User: What surface does this 67-residue minibinder cover on its target, a Pseudomonas aspartyl/asparaginyl beta-hydroxylase domain-containing protein?

Target: MTEHVNNGGEYGWLWGWGDNDQLMTNWTQYALMVYDQPVPYAQEKMPRTLELLSNTPGIKLCALLRLEPNAFLGTHSHGGTWEEGLLHMQLTIDAPTEQNYNYLNVNGQFSQSVNGNLVVFDGSLDHFAVNASNGVRTVMYVEFYREQHMVDQA

Starting binder: MSSSKSFTIKNILKDKEIPEEVLRSILRMIVPVLREIGESSGILTPEQAEEIAEKISRSEDISEVLE

The predicted pose of the binder on its target:
């Protein structure tokens, strides 16, 4: 188990882990909100950001995810997330501008991670991500309850 | 094809649909969060965050940005 900044690090970045010892190469997460609650160290470092997230109904999880050069997140899925009412999204916020070989695959569909592109998906489908570039790729990752945004119940 | 688009949304749902209003709602939430991350985090510059935020904000018609 390797920590980029350790669990008590000043930057809030933590090395990721994989289920069942799947290959989890050099990825990190900066958790902002987990189980609809602000993460304390993120709230201390980015209080206005956490205020905005906390005032948004239906956010179960929000994090920034970094995938280092030549790294990937192995195929996985989150069973039951659709039944719980969730959708997953990834917004690419910082990816290499040249030779950008960053891809998310969901249910066999590849999407290139280019700055500004958004993928919204059912997290119970198999998905994986790869960074075959020479630079770091960062996404904003959100899990949210879709029913909180339905007009008929608003 | 419009040459003004540089922001895309891809929906990957097997046999399900997402109402456009749901997508519109989360995009309205994401824009101010992204701007604030650009101003306070050091993870992005304010200019990087604003570039993406403006792309999203200009996309009022979701059907024009879906792939």
């Amino acid at each position: 188990m390797t920590e980029h900044v350790n669990n008590g690090g000043e930057y809030g970045w933590l090395w990721g882990w994989g289920d069942n010892d799947q290959l989890m190469t050099n990825w990190t997460q900066y958790a902002l909100m987990v189980y609809d609650q602000p993460v304390p160290y993120a709230q201390e470092k980015m209080p206005r950001t956490l205020e905005l997230l906390s005032n948004t109904p239906g956010i179960k999880l929000c994090a920034l995810l970094r995938l280092e050069p030549n790294a990937f997140l192995g195929t996985h899925s989150h069973g039951g997330t659709w039944e719980e009412g969730l959708l997953h999204m990834q917004l690419t916020i910082d990816a290499p501008t040249e030779q950008n070989y960053n891809y998310l695959n969901v249910n066999g569909q590849f999407s290139q991670s280019v700055n500004g592109n958004l993928v919204v998906f059912d997290g119970s489908l198999d998905h994986f991500a790869v960074n075959a570039s020479n630079g770091v790729r960062t996404v904003m990752y959100v899990e949210f309850y879709r029913e909180q945004h339905m007009v008929d119940q608003a | 094809m419009s040459s003004s688009k540089s922001f895309t949304i891809k929906n990957i749902l097997k046999d399900k649909e997402i109402p456009e209003e749901v997508l519109r709602s989360i995009l309205r939430m994401i824009v101010p969060v992204l701007r604030e991350i650009g101003e306070s985090s050091g993870i992005l510059t304010p200019e990087q965050a604003e570039e993406i935020a403006e792309k999203i904000s200009r996309s009022e018609d979701i059907s024009e940005v879906l792939e």

Model: It covers a largely hydrophobic sheet and the helices beside it. The binder's strand pairs with the target's around Leu118 and Val120, while its two helices lie over target residues including Leu91, Ile93 and Met140. Every structure and outcome here comes from computation, not from an assay.

User: Does L34W raise, lower or preserve predicted binding?

Model: It lowers it sharply. Leu34, in the binder's first helix, rests against target Met140. Tryptophan reaches Leu91 and Ile93 instead, and binder Ser25 loses its hydrogen bond to target His149. The ring is probably too bulky here.

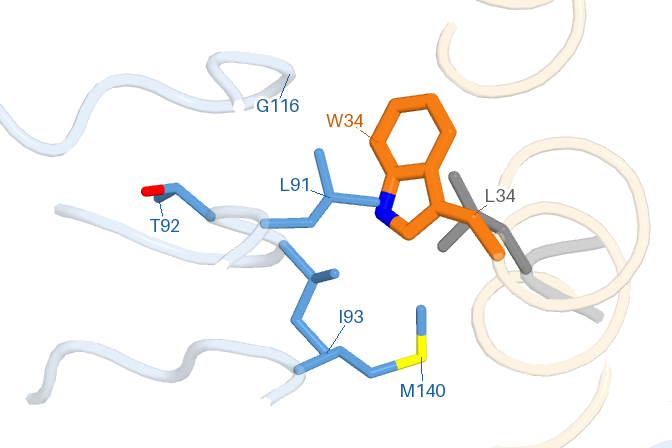
L34W near target Leu91, Ile93 and Met140, with the old side chain gray, the new one orange and target residues blue. Throughout, dashed lines are the polar contacts of just the one model drawn; the text goes by what most predictions agree on, which may be fewer bonds.

User: How does the L13M, S25Q mutant stack up against the baseline?

Model: Roughly level in the predictions, so neither change is kept. Binder Met13 adds target Leu87 to its loop contacts, while Gln25 still touches target His149 but loses the hydrogen bond. Gains and losses may cancel.

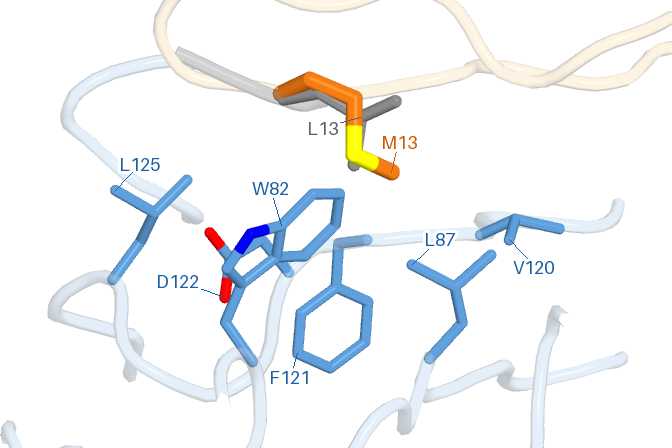
L13M with target Leu87, Phe121 and Asp122.

User: Is E21K with I52V stronger, weaker or no different?

Model: Stronger, as modelled, and it becomes the baseline. Binder Glu21 only grazes target His149, whereas lysine lies against target Met150 and hydrogen-bonds to its backbone. Val52, in the second helix, keeps its contacts and adds target Asn115. Either change could be responsible.

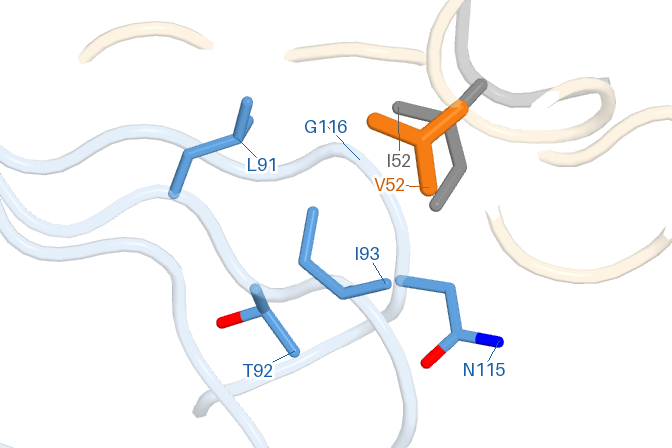
I52V with target Leu91, Ile93 and Asn115.

User: What is the expected outcome of F7L, V52I and K55M together?

Model: Binding likely improves, making this the baseline. Binder Leu7 touches the target more lightly than phenylalanine, and neighbouring Thr8 gains a backbone hydrogen bond to target Gly116. Position 52 returns to isoleucine, and Met55 trades lysine's hydrogen bond for packing against target Asn115. Longer strand pairing may help, but no change is isolated.

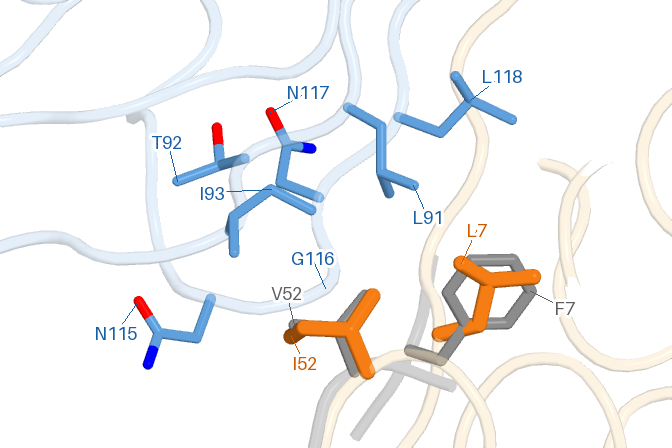
V52I and F7L with target Leu91, Ile93, Gly116 and Leu118.

User: Would K10M with I18L be a stronger or weaker candidate?

Model: Weaker, the predictions suggest. Binder Met10 keeps the strand pairing but cannot make lysine's side-chain hydrogen bond to the backbone of target Phe110. Leu18 still meets target Leu87, so the lost bond is the likelier cause.

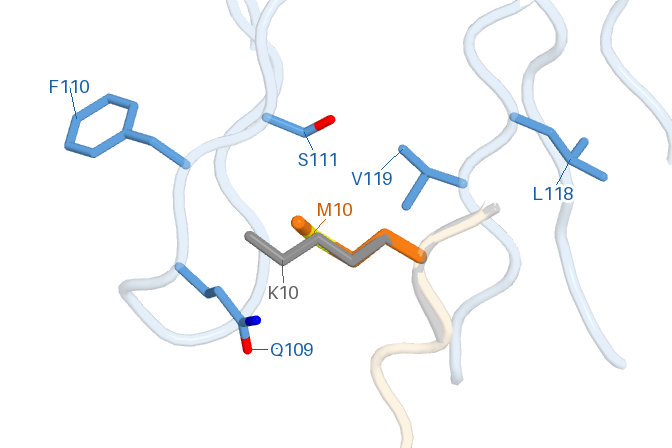
K10M with target Phe110, Ser111 and Leu118.

User: Does E36Y make this a weaker binder?

Model: Yes, it is predicted to be weaker. Tyrosine replaces binder Glu36's salt bridge to target Arg48 with a hydrogen bond. Further along the helix, binder Ile26, Leu27 and Met29 lose contacts, suggesting that the ring nudges it out of place.

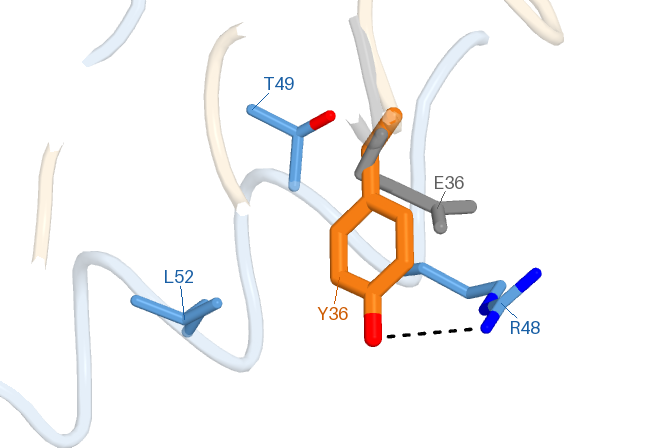
E36Y with target Arg48, Thr49 and Leu52.

User: Does K21I raise, lower or preserve binding?

Model: It roughly preserves predicted binding and is not kept. Binder Ile21 extends lysine's contact with target Met150 to Val151 and Asp152 without evident benefit, so this position seems tolerant.

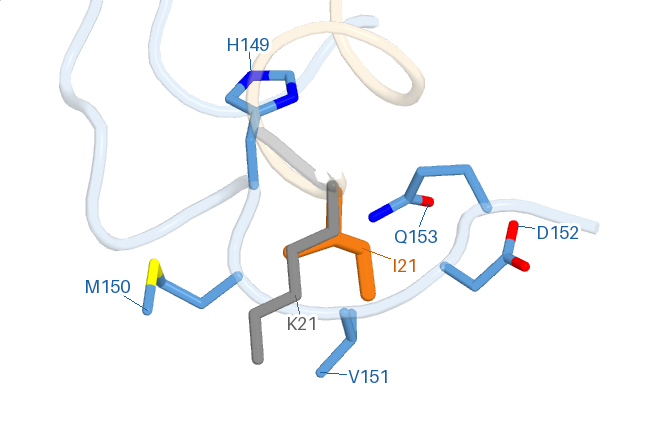
K21I with target Met150, Val151 and Asp152.

User: How does K16L, V33K, E36K compare with the baseline?

Model: Far behind in the predictions, with no reliable placement on the target. The changes remove binder Lys16's salt bridge to target Asp122, put a charge where Val33 meets target Leu53, and set lysine opposite target Arg48. Any of these could hurt.

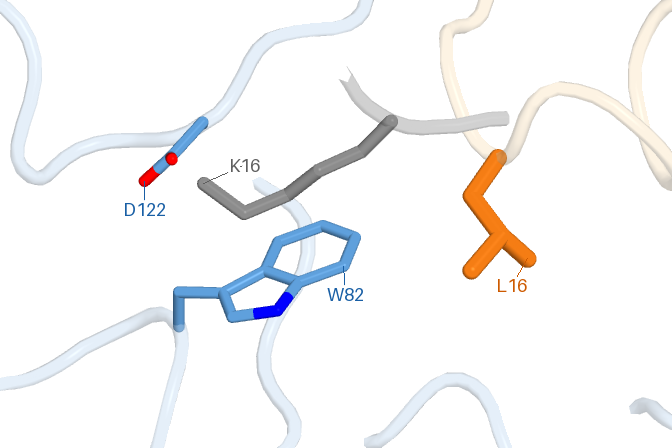
K16L near target Trp82 and Asp122, with the mutant laid onto the earlier design's pose.

User: Where does L44I fall: stronger, weaker or unchanged?

Model: Stronger by prediction, and it joins the baseline. This binder loop residue lets go of target Leu64 but keeps Ile93, while binder Ile37 gains target Leu32 and Met46. Isoleucine's branching may help the neighbouring helix settle.

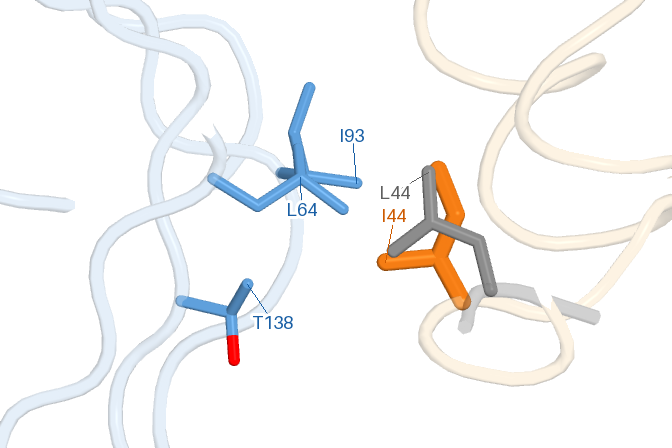
L44I with target Leu64, Ile93 and Thr138.

User: What should we expect from P19F with P32I?

Model: Binding is likely impaired. Binder Pro19 touches target Met150, but phenylalanine finds no lasting partner. Ile32 sits more firmly against target Leu52, yet the binder shifts and Thr8 loses its strand hydrogen bonds. The rigid prolines may help hold the binder's shape.

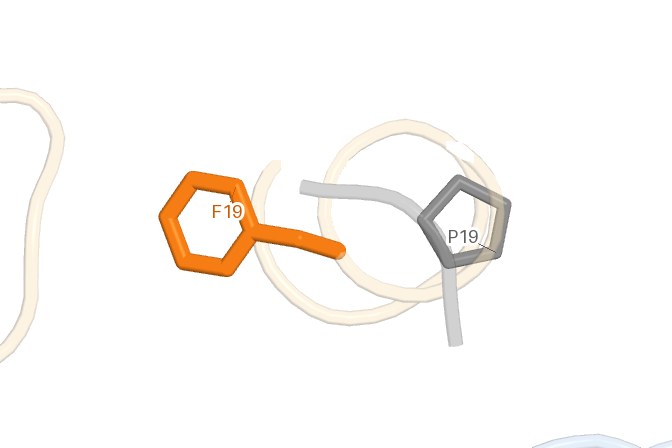
P19F with the old binder laid onto the new pose and no target residue close enough to draw.

User: Is L13Y, K16W, S41F a stronger or weaker candidate?

Model: Much weaker, as modelled. Binder Trp16 and Phe41 touch more of the target, but the salt bridge to target Asp122 disappears, Tyr13 leaves target Phe121, and binder Thr8 loses hydrogen bonds. The added bulk seems to disturb the fit.

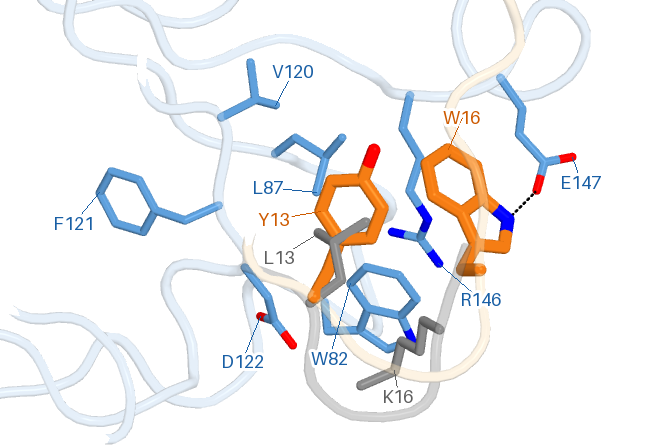
L13Y and K16W with target Trp82, Leu87, Asp122 and Glu147.

User: Does L7V alter the binder's strength?

Model: Yes, it is predicted to be far weaker. Valine sits closer against target Gly116 than leucine does, but binder Thr8 loses its backbone bond to that glycine. Branching near the backbone may strain the strand's start, though the contacts hardly explain so large a drop.

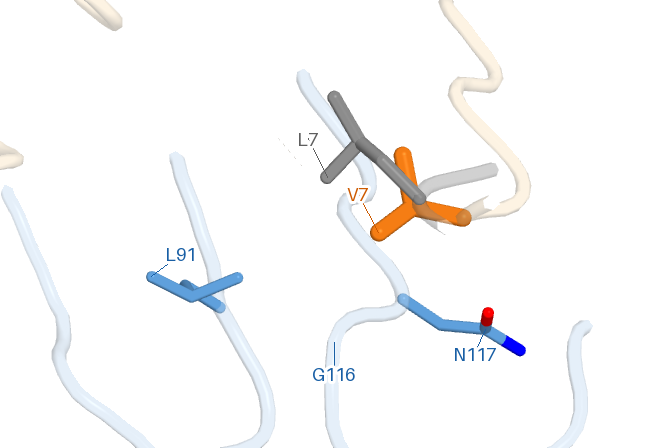
L7V with target Leu91, Gly116 and Asn117.

User: Do K16R, I37L and I44L raise, lower or preserve binding?

Model: They lower predicted binding. Binder Arg16 keeps the salt bridge, but Leu37 loses target Leu32, Met46 and Leu64, retaining only Thr49. Leu44 undoes an earlier gain, so these hydrophobic swaps are the likelier cause.

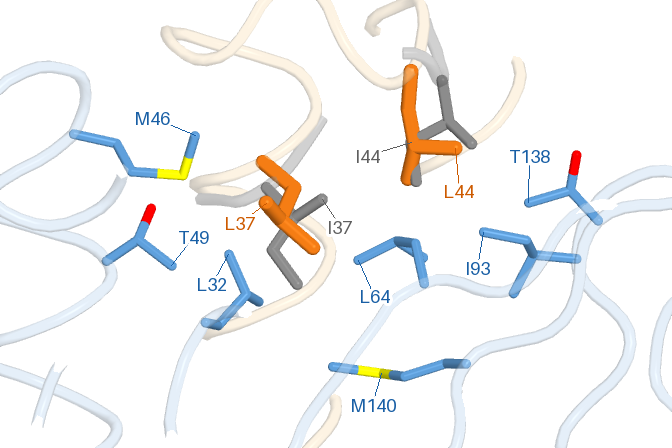
I37L and I44L with target Leu32, Met46, Thr49, Leu64 and Ile93.

User: How does V22S, I37V, M55Q stack up?

Model: Far behind the baseline, by prediction. Binder Ser22 hydrogen-bonds to the backbone of target Arg146 but gives up His149 and Met150. Val37 only brushes target Met46 and Leu64, and Gln55 loosens from target Asn115. Lost hydrophobic packing is a plausible shared cause.

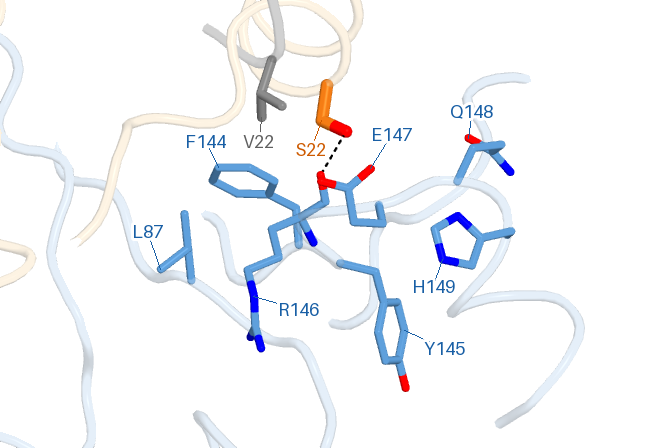
V22S with target Phe144, Arg146 and His149.

User: Is L34R stronger, weaker or no different?

Model: Much weaker in the predictions, which yield no trustworthy binding position. Binder Leu34 lies against target Ile93, and arginine would probably bury a long, charged side chain in that hydrophobic patch.

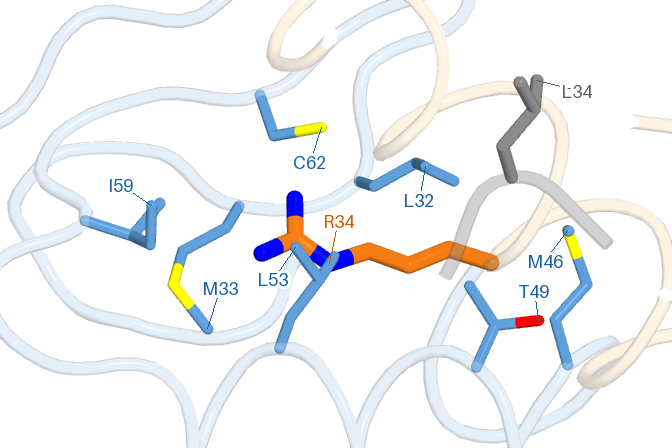
L34R near target Leu32, Met46 and Leu53, with the mutant laid onto the earlier design's pose.

User: What is the expected outcome of K14V, E36Q and I43L?

Model: Likely comparable, so the baseline stays. Binder Val14 still touches target Leu125, and Leu43 adds target Met46 and a backbone hydrogen bond to Arg66. Gln36 keeps its packing without the salt bridge, which may be dispensable or offset by the other changes.

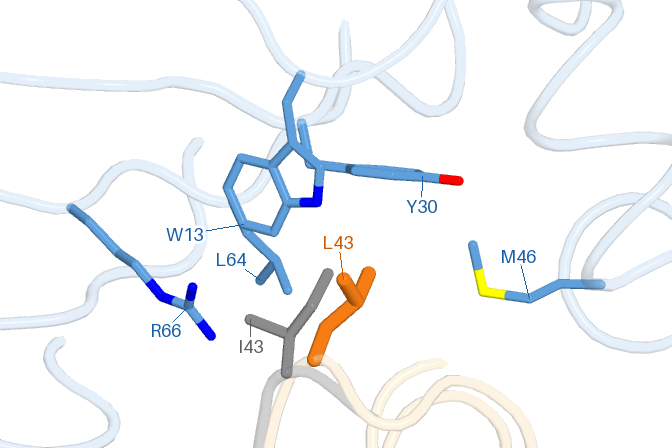
I43L with target Trp13, Tyr30, Met46, Leu64 and Arg66.

User: Which design is best overall?

Model: The one carrying F7L, E21K, L44I and K55M, which has a confidently modelled interface and is predicted to bind far better than the start.

Final binder: MSSSKSLTIKNILKDKEIPEKVLRSILRMIVPVLREIGESSGIITPEQAEEIAEMISRSEDISEVLE

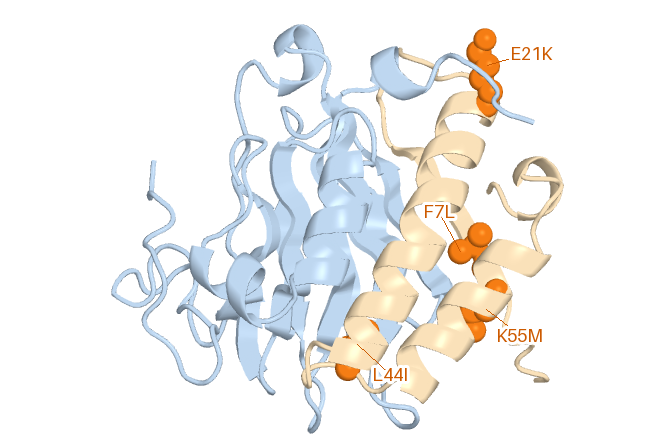
The final complex, with the target pale blue, the binder pale orange and side chains that differ from the start as orange spheres.

User: What does this target want from a binder?

Model: The predictions favor a strand, binder residues 8 to 12, paired with the target from Gly116 to Asp122, with leucine rather than valine just before it. They also appear to favor Lys10 for hydrogen bonding and a positive residue at 16 facing target Asp122.

Along the first helix and following loop, they favor closely fitted aliphatic side chains, especially Leu34 and Ile44 against target Ile93. Val22, Val33 and Ile37 look important too, though they change only in combination. Position 21 accepts lysine or isoleucine, and 36 seems to accept glutamate or glutamine.

The things to avoid are bulk or charge at 34, tyrosine at 36, and added contacts that come at the expense of strand pairing.